Interviewer: The target is the minor capsid protein from Eubacteriales, possibly just one domain of it.

Target sequence: MKYPKLVPERVCTTPCTVYRTDGLNRDGSKKRTVIFEGKCFHSEKARQKLSAEKQLITLSGEALFCGDIAPDSPIVDGAVEIGGREYKIYGSEKAKNPDGTVNYTRLELI

Starting minibinder: SKIEELEKILKQIKIILKHLKFIKEMARILKKKGEFNEEYEDYKEYYKQYLEFLIDKIKEFIRVAN

Backbone model:
């Protein structure tokens, strides 16, 4: 039995590019790898969250993706580009089905 | 073992409750945008039935454990 896709591609209408930071180039600039190009569900609702250092931070919103956009690794340091604006990824979550497979990906944006 | 099976059922219930909360929130967001999505009502019904099935399995474990 397949689980319903909680973030179906039909609701993902916002074009985006997701980058992962992979260190530095030889000239000192940030080396980035595109890990996803496509569409997401972009919510611009600002939310406050307590950081690990117990400081209050404000997230600009979140991006939801159908399935697992980074099956080989967690998204630890990266960015999402939407409409010419670049958001830093504050955190990521791979939401699981009862059988342990990934249902959707959630990126918290600053 | 029966304890291991019960633990698996409880883990599945936790995931289903999290998904029901997410479905409710997504349906609310989409409805506000005028993008009513009948799929989320079907998803809600699917997980409610799945939850009822898992709860019935727990009741059976309790009935058998004298």
């Amino acid at each position: 039995m397949k689980y319903p896709k909680l973030v179906p591609e039909r609701v993902c209408t916002t074009p985006c590019t997701v980058y992962r930071t992979d260190g530095l180039n030889r000239d000192g600039s940030k080396k980035r790898t595109v890990i996803f190009e496509g569409k997401c569900f972009h919510s611009e609702k600002a939310r406050q969250k307590l950081s690990a250092e117990k400081q209050l931070i404000t997230l600009s919103g979140e991006a939801l993706f159908c399935g697992d956009i980074a099956p080989d690794s967690p998204i630890v340091d990266g960015a999402v580009e939407i409409g010419g604006r670049e958001y830093k990824i504050y955190g990521s979550e791979k939401a699981k089905n009862p059988d342990g497979t990934v249902n959707y990906t959630r990126l918290e944006l600053i | 073992s029966k304890i291991e099976e019960l633990e698996k059922i409880l883990k599945q219930i936790k995931i289903i409750l999290k998904h029901l909360k997410f479905i409710k929130e997504m349906a609310r967001i989409l409805k506000k945008k005028g993008e009513f999505n009948e799929e989320y009502e079907d998803y809600k019904e699917y997980y409610k039935q799945y939850l009822e099935f898992l709860i019935d399995k727990i009741k059976e474990f309790i009935r058998v454990a004298n």

Designer: All the structures and effects here are predictions from modelling, with no experimental test behind them.

Interviewer: Is binding to the target enhanced by the Y46S variant?

Designer: No, it is predicted to be diminished. Y46, on the binder's second helix, rests against P4 in the loop at the target's N-terminus. Serine makes no lasting contact there, and although the binder's I16 picks up the target's P98, the design still loses ground. An aromatic ring offers a broad face to a proline ring, and serine is probably too short to replace it. Y46 stays.

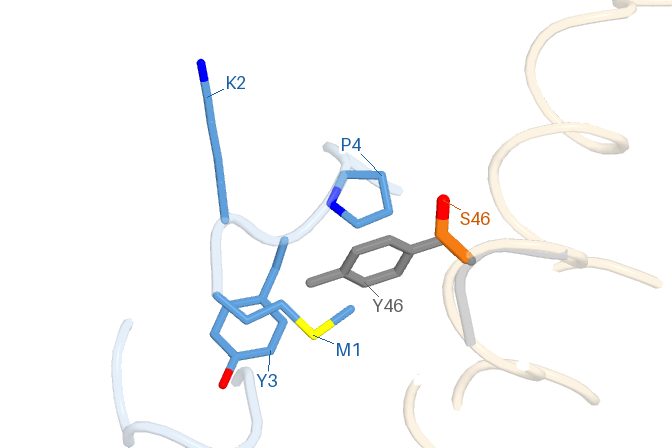
Y46S beside target residues M1, K2, Y3 and P4, with the old side chain in gray, the new one in orange and the target's residues in blue. Dashes in these pictures mark polar contacts in a single prediction; the text goes by what most predictions agree on, which may be fewer bonds.

Interviewer: Would K33V disrupt binding to the target?

Designer: Yes, the prediction is that binding suffers. K33, on the first helix, only grazes the target's F41 and H42. With valine the binder shifts position, and the new side chain brushes the target's L6, V11, F41 and L64. Those are suitable hydrophobic neighbors for valine, but it settles firmly against none of them, so the shift may cost more than such light contact returns. The lysine is kept.

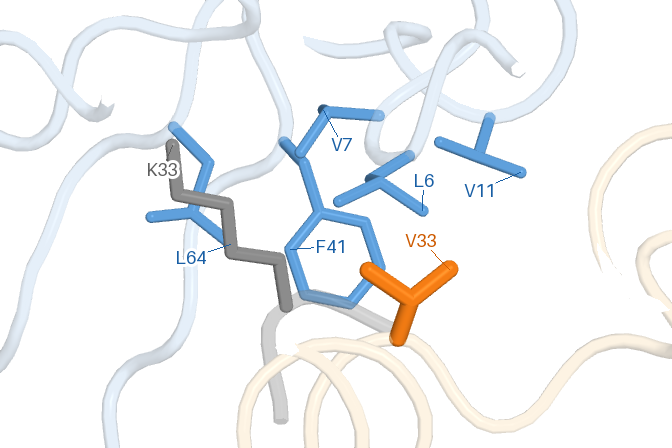
K33V with target residues L6, V7, V11, F41 and L64, the old binder laid onto the new pose.

Interviewer: Can the K48S variant out-bind the starting design?

Designer: Yes, in the model it can. Neither lysine nor serine at this second-helix position holds a contact with the target, so the effect looks indirect. Elsewhere, the binder's I16 gains contact with the target's P98, and its Y47 forms a hydrogen bond to the backbone of P4. The binder's H19 also trades a hydrogen bond to the target's K96 backbone for one to N97. The helices may seat a little differently, though the contacts do not show why. K48S goes into the working design.

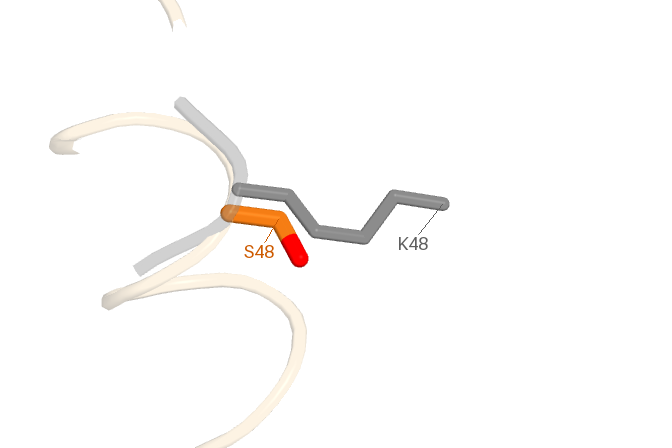
K48S, with no target residue close enough to be drawn.

Interviewer: Does adding E25R enhance binding?

Designer: No, predicted binding is diminished. E25, on the first helix, has no regular partner on the target. Arginine forms a salt bridge with the target's E62, but also brings its positive charge close to R106, and that repulsion may offset the attraction. Meanwhile the binder's Y47 loses its hold on the target's L6 and P4 backbone, and H19 switches from N97 back to K96. The working design keeps E25.

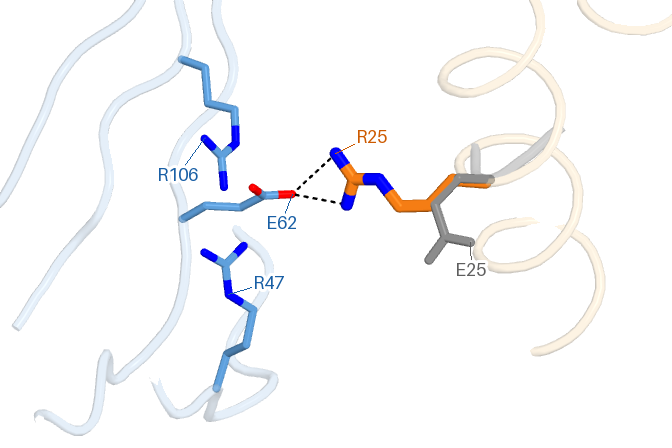
E25R with the target's R47, E62 and R106.

Interviewer: Would Y47R disrupt binding?

Designer: No, binding looks about the same in the prediction, although the interface rearranges. Y47, on the second helix, lies against the target's P4 and L6 and hydrogen-bonds to the P4 backbone. Arginine keeps none of this. The binder shifts, and its Y40 also lets go of the target's L6. In the new position, the binder's E38 forms a salt bridge with the target's R10, and E39 meets V11, which may compensate. With no net gain, the tyrosine stays.

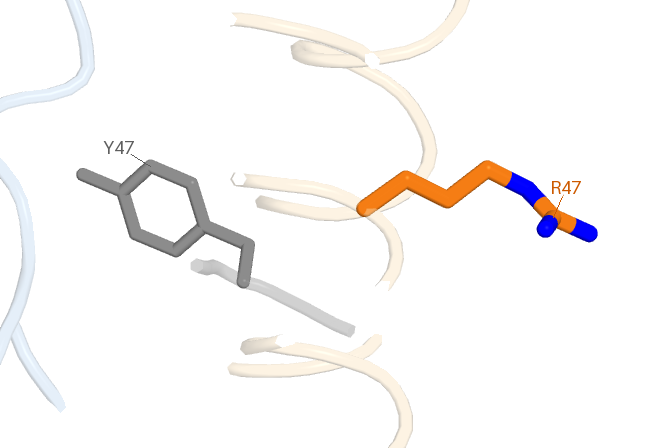
Y47R, the old binder laid onto the new pose, with no target residue close enough to be drawn.

Interviewer: Can the I15V variant out-bind the working design?

Designer: No, it is predicted to fall short. I15, on the first helix, sits against N97 and P98 in a target loop. Valine touches the same residues, while the binder's H19 moves its hydrogen bond from N97 to the K96 backbone. The contacts explain little of the loss, but valine is one carbon smaller and may fill the space less snugly. I15 is retained.

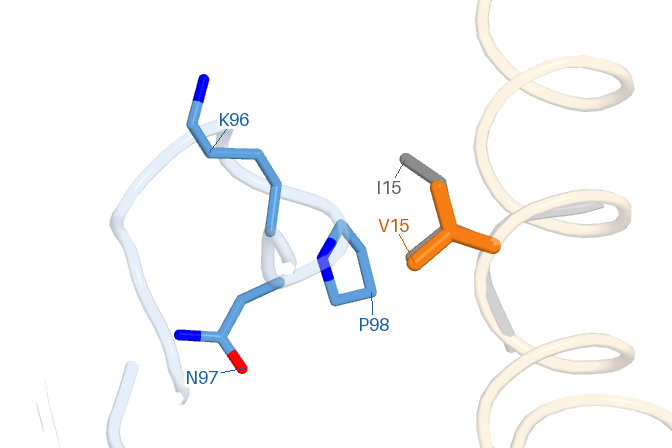
I15V with target residues K96, N97 and P98.

Interviewer: Is binding enhanced by I15F at the same position?

Designer: No, the prediction is far worse. Where isoleucine fits against the target's N97 and P98, phenylalanine leaves the model unable to place the binder reliably, so there are no new contacts to interpret. A rigid ring may be too bulky here. Taken with valine, this suggests that size and shape matter as well as hydrophobicity, and isoleucine stays.

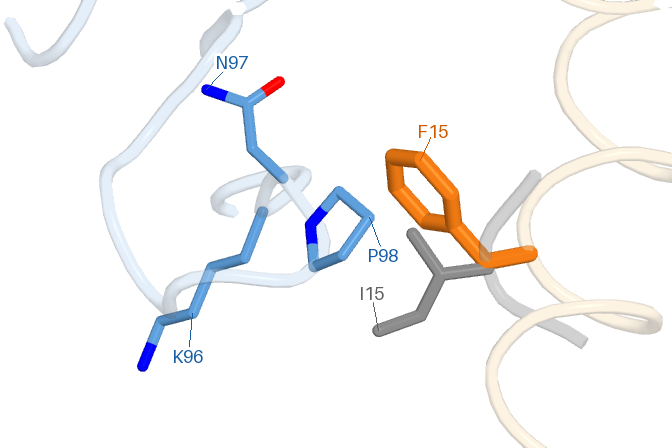
I15F with target residues K96, N97 and P98.

Interviewer: Would H19N disrupt binding?

Designer: No, predicted binding looks undisturbed. H19, on the first helix, touches the target's L6 and hydrogen-bonds to N97. Asparagine keeps the L6 contact and bonds to the K96 backbone, so its amide seems to do a comparable job. On the second helix, Y46 gains the target's Y3, while Y47 gains P98 but gives up L6 and its bond to the P4 backbone. The exchanges come out about even, and the working design is unchanged.

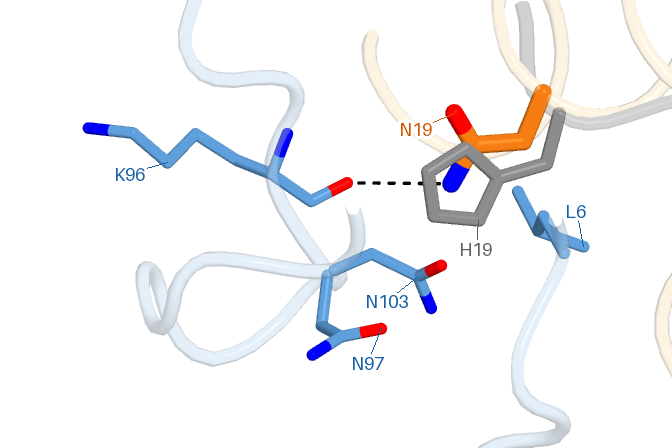
H19N with target residues L6, K96, N97 and N103.

Interviewer: Can the I16Y variant out-bind the working design?

Designer: No, it falls far short in the model. I16, on the first helix, touches the target's P98, and so does tyrosine. The binder's Y47 loses its hydrogen bond to the P4 backbone, and H19 swaps N97 for K96. Similar changes accompany the harmless H19N, so they hardly account for so large a drop. The bigger ring may crowd its surroundings, but that is an inference. I16 remains.

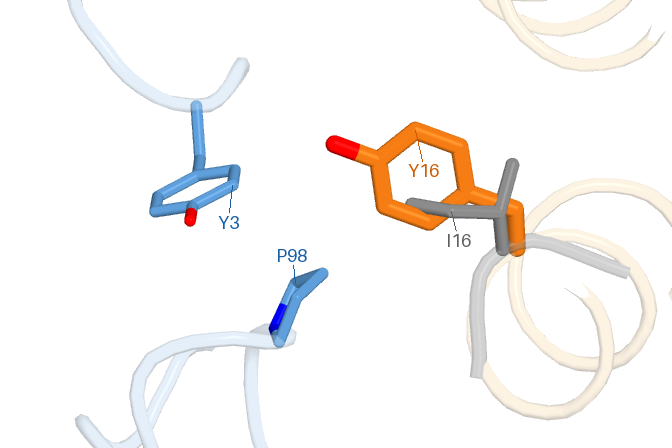
I16Y with target residues Y3 and P98.

Interviewer: Is binding enhanced by Y47V?

Designer: No, it is predicted to be greatly diminished. Valine loses the tyrosine's contacts with the target's P4 and L6, including the backbone hydrogen bond, and the binder shifts. Its I16 leaves the target's P98, H19 moves from N97 to K96, L30 moves from F41 to V11, and E35 forms a salt bridge with R10. Arginine loses the same direct contacts and ties, so their loss alone cannot be the reason. Perhaps this rearrangement compensates less well, or the β-branched valine suits the helix poorly. Y47 is kept.

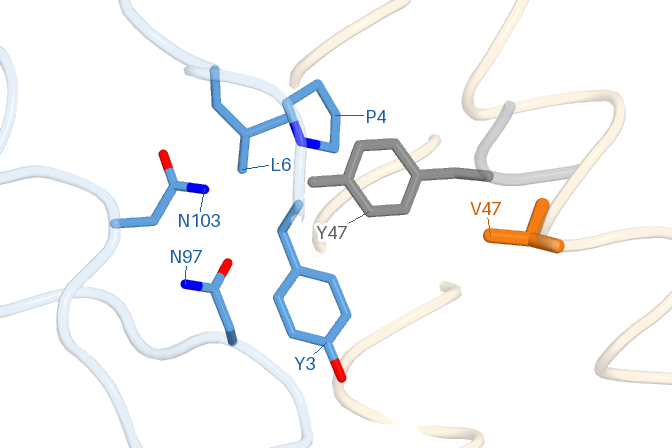
Y47V with target residues Y3, P4, L6, N97 and N103.

Interviewer: Would H19Y disrupt binding?

Designer: No, it is predicted to enhance binding. Tyrosine keeps the histidine's contact with the target's L6 and its hydrogen bond to N97. It also reaches N103 and hydrogen-bonds to the backbone of K96 and N97. A longer aromatic side chain with a polar tip seems well suited to a site that combines a leucine with available backbone groups. The design improves even though the binder's I15 loses N97 and I16 loses P98. H19Y joins K48S in the working design.

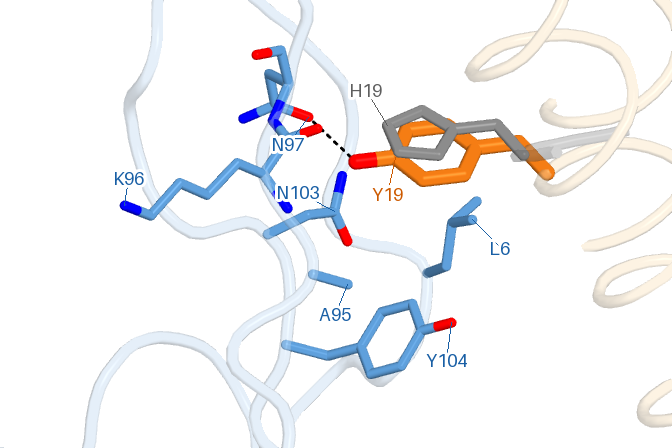
H19Y with target residues L6, A95, K96, N97, N103 and Y104.

Interviewer: Can a variant with L6A, at the binder's own position 6, out-bind the working design?

Designer: No, the model has it roughly tied. This leucine lies early in the first helix and stays clear of the target, as does the alanine. Alanine is comfortable in a helix and removes no interface contact, which probably explains the indifference. The substitution is not carried forward.

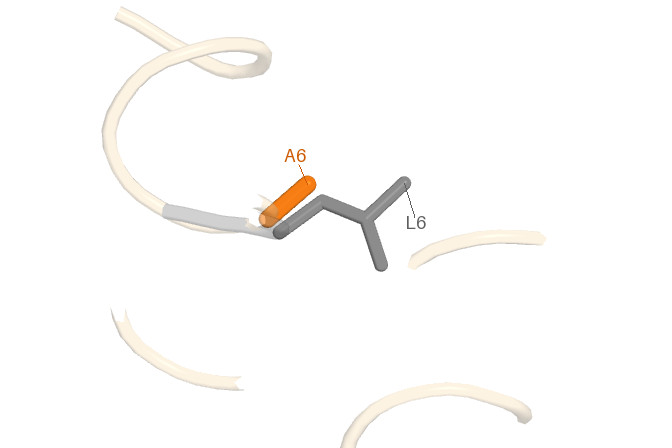
The binder's L6A substitution, with no target residue close enough to be drawn.

Interviewer: Is binding enhanced by Y19Q?

Designer: No, predicted binding drops sharply. Glutamine still touches the target's L6 and bonds to the K96 backbone, but loses N103 and the hydrogen bonding to N97. The binder's Y43 also loses the target's P8, and Y47 its bond to the P4 backbone. Asparagine makes the same direct contacts as glutamine and matches histidine, but the comparison now is with tyrosine, whose wider reach an amide apparently cannot reproduce. Y19 stays.

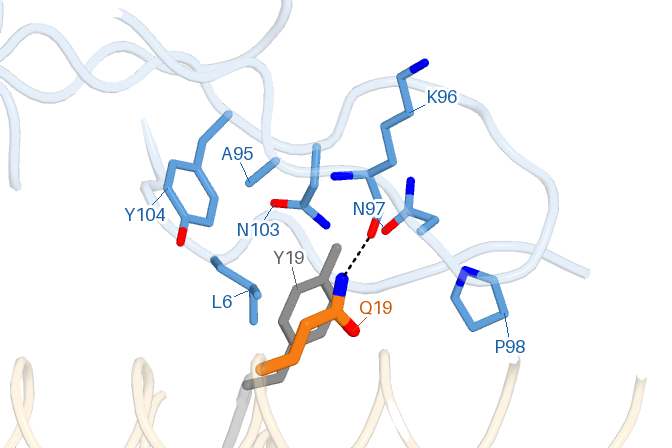
Y19Q with target residues L6, A95, K96, N97, P98, N103 and Y104.

Interviewer: Would I15H disrupt binding?

Designer: Yes, severely, according to the prediction. In the working design I15 rests on the target's P98. With histidine, as with phenylalanine, no dependable bound arrangement emerges. One ring is polar and the other is not, so their shared problem is plausibly shape. Isoleucine is retained.

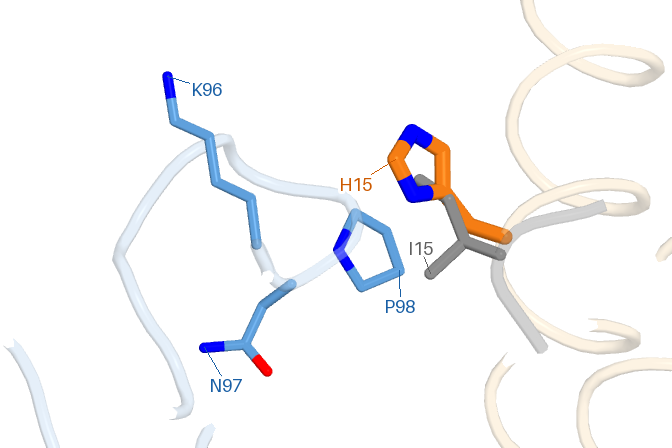
I15H with target residues K96, N97 and P98.

Interviewer: With Y19 in place, can the E25R variant out-bind the working design?

Designer: No, it is predicted to tie. Arginine again replaces an unengaged glutamate, pairing with the target's E62 while approaching the like charge of R106. This time the rest of the interface holds, which may be why the earlier penalty disappears. The same substitution can thus fare differently in different backgrounds, but the salt bridge brings no net benefit in either. E25 stays.

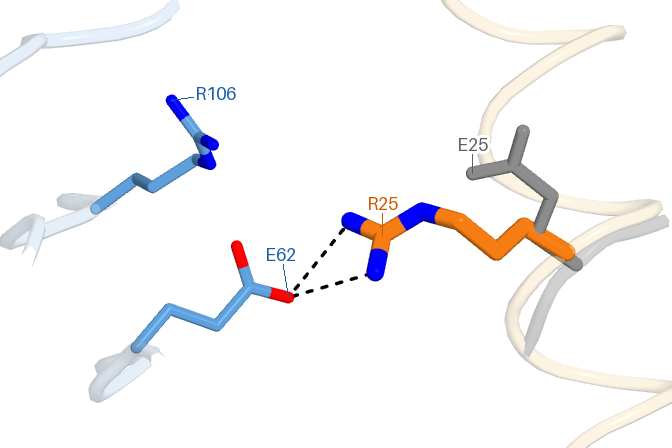
E25R with target residues E62 and R106.

Interviewer: Is binding enhanced by Y19K?

Designer: No, it is greatly diminished in the model. Like glutamine, lysine keeps the target's L6 and the K96 backbone bond, but loses N103 and N97. The binder's Q12 leaves P98, Y43 exchanges P8 for K5, and Y47 loses its bond to the P4 backbone. Lysine has length, but its flexible chain presumably cannot stand in for a flat ring tipped with a hydroxyl. Y19 is kept.

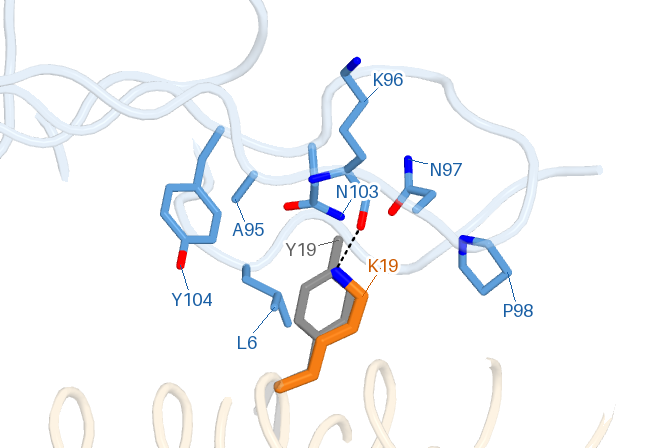
Y19K with target residues L6, A95, K96, N97, P98, N103 and Y104.

Interviewer: Which design comes out best overall?

Designer: The one carrying H19Y and K48S. It is predicted to bind better than the starting design, and its interface is modelled with confidence.

Final sequence: SKIEELEKILKQIKIILKYLKFIKEMARILKKKGEFNEEYEDYKEYYSQYLEFLIDKIKEFIRVAN

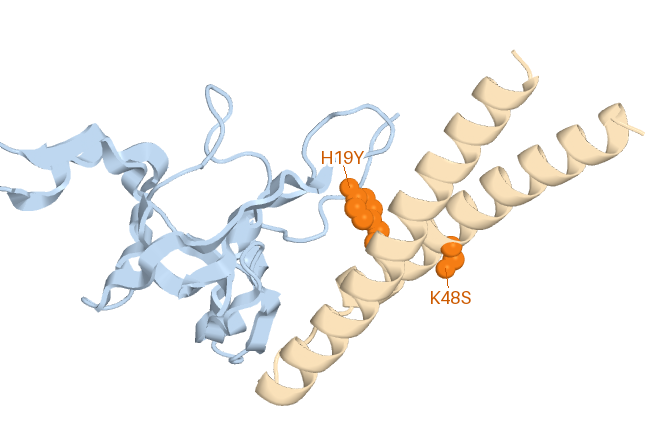
The whole final complex, with the target in pale blue, the binder in pale orange and the side chains that differ from the start as orange spheres.

Interviewer: What does this target want from a binder?

Designer: The predictions favor tyrosines along the target's N-terminal loop, where rings can cover side chains and hydroxyls can reach polar groups. The binder's Y40, Y43, Y46 and Y47 all hydrogen-bond to that loop's backbone and between them cover P4, L6 and P8, while Y50 engages the target's Y3. Of these, only Y46 and Y47 are probed by substitution, and small replacements fare poorly.

On the first helix, the predictions favor tyrosine at 19, linking the target's L6 to K96, N97 and N103, and isoleucine at 15, against P98. Isoleucine also does far better than tyrosine at 16. Serine at 48, on the second helix, helps without touching the target.

Other contacts appear in the model but are never varied. The binder's F22 meets the target's L6, V7, L64 and Y104, I23 meets L6, and M26, I29 and L30 gather around F41. Its K18 and E39 form salt bridges with the target's E93 and R10, and Q12 touches P98.

The predictions argue against rings or valine at binder position 15, glutamine or lysine at 19, and valine at 33 or 47. They also give no reward for reaching the target's E62 with an arginine that lands beside R106.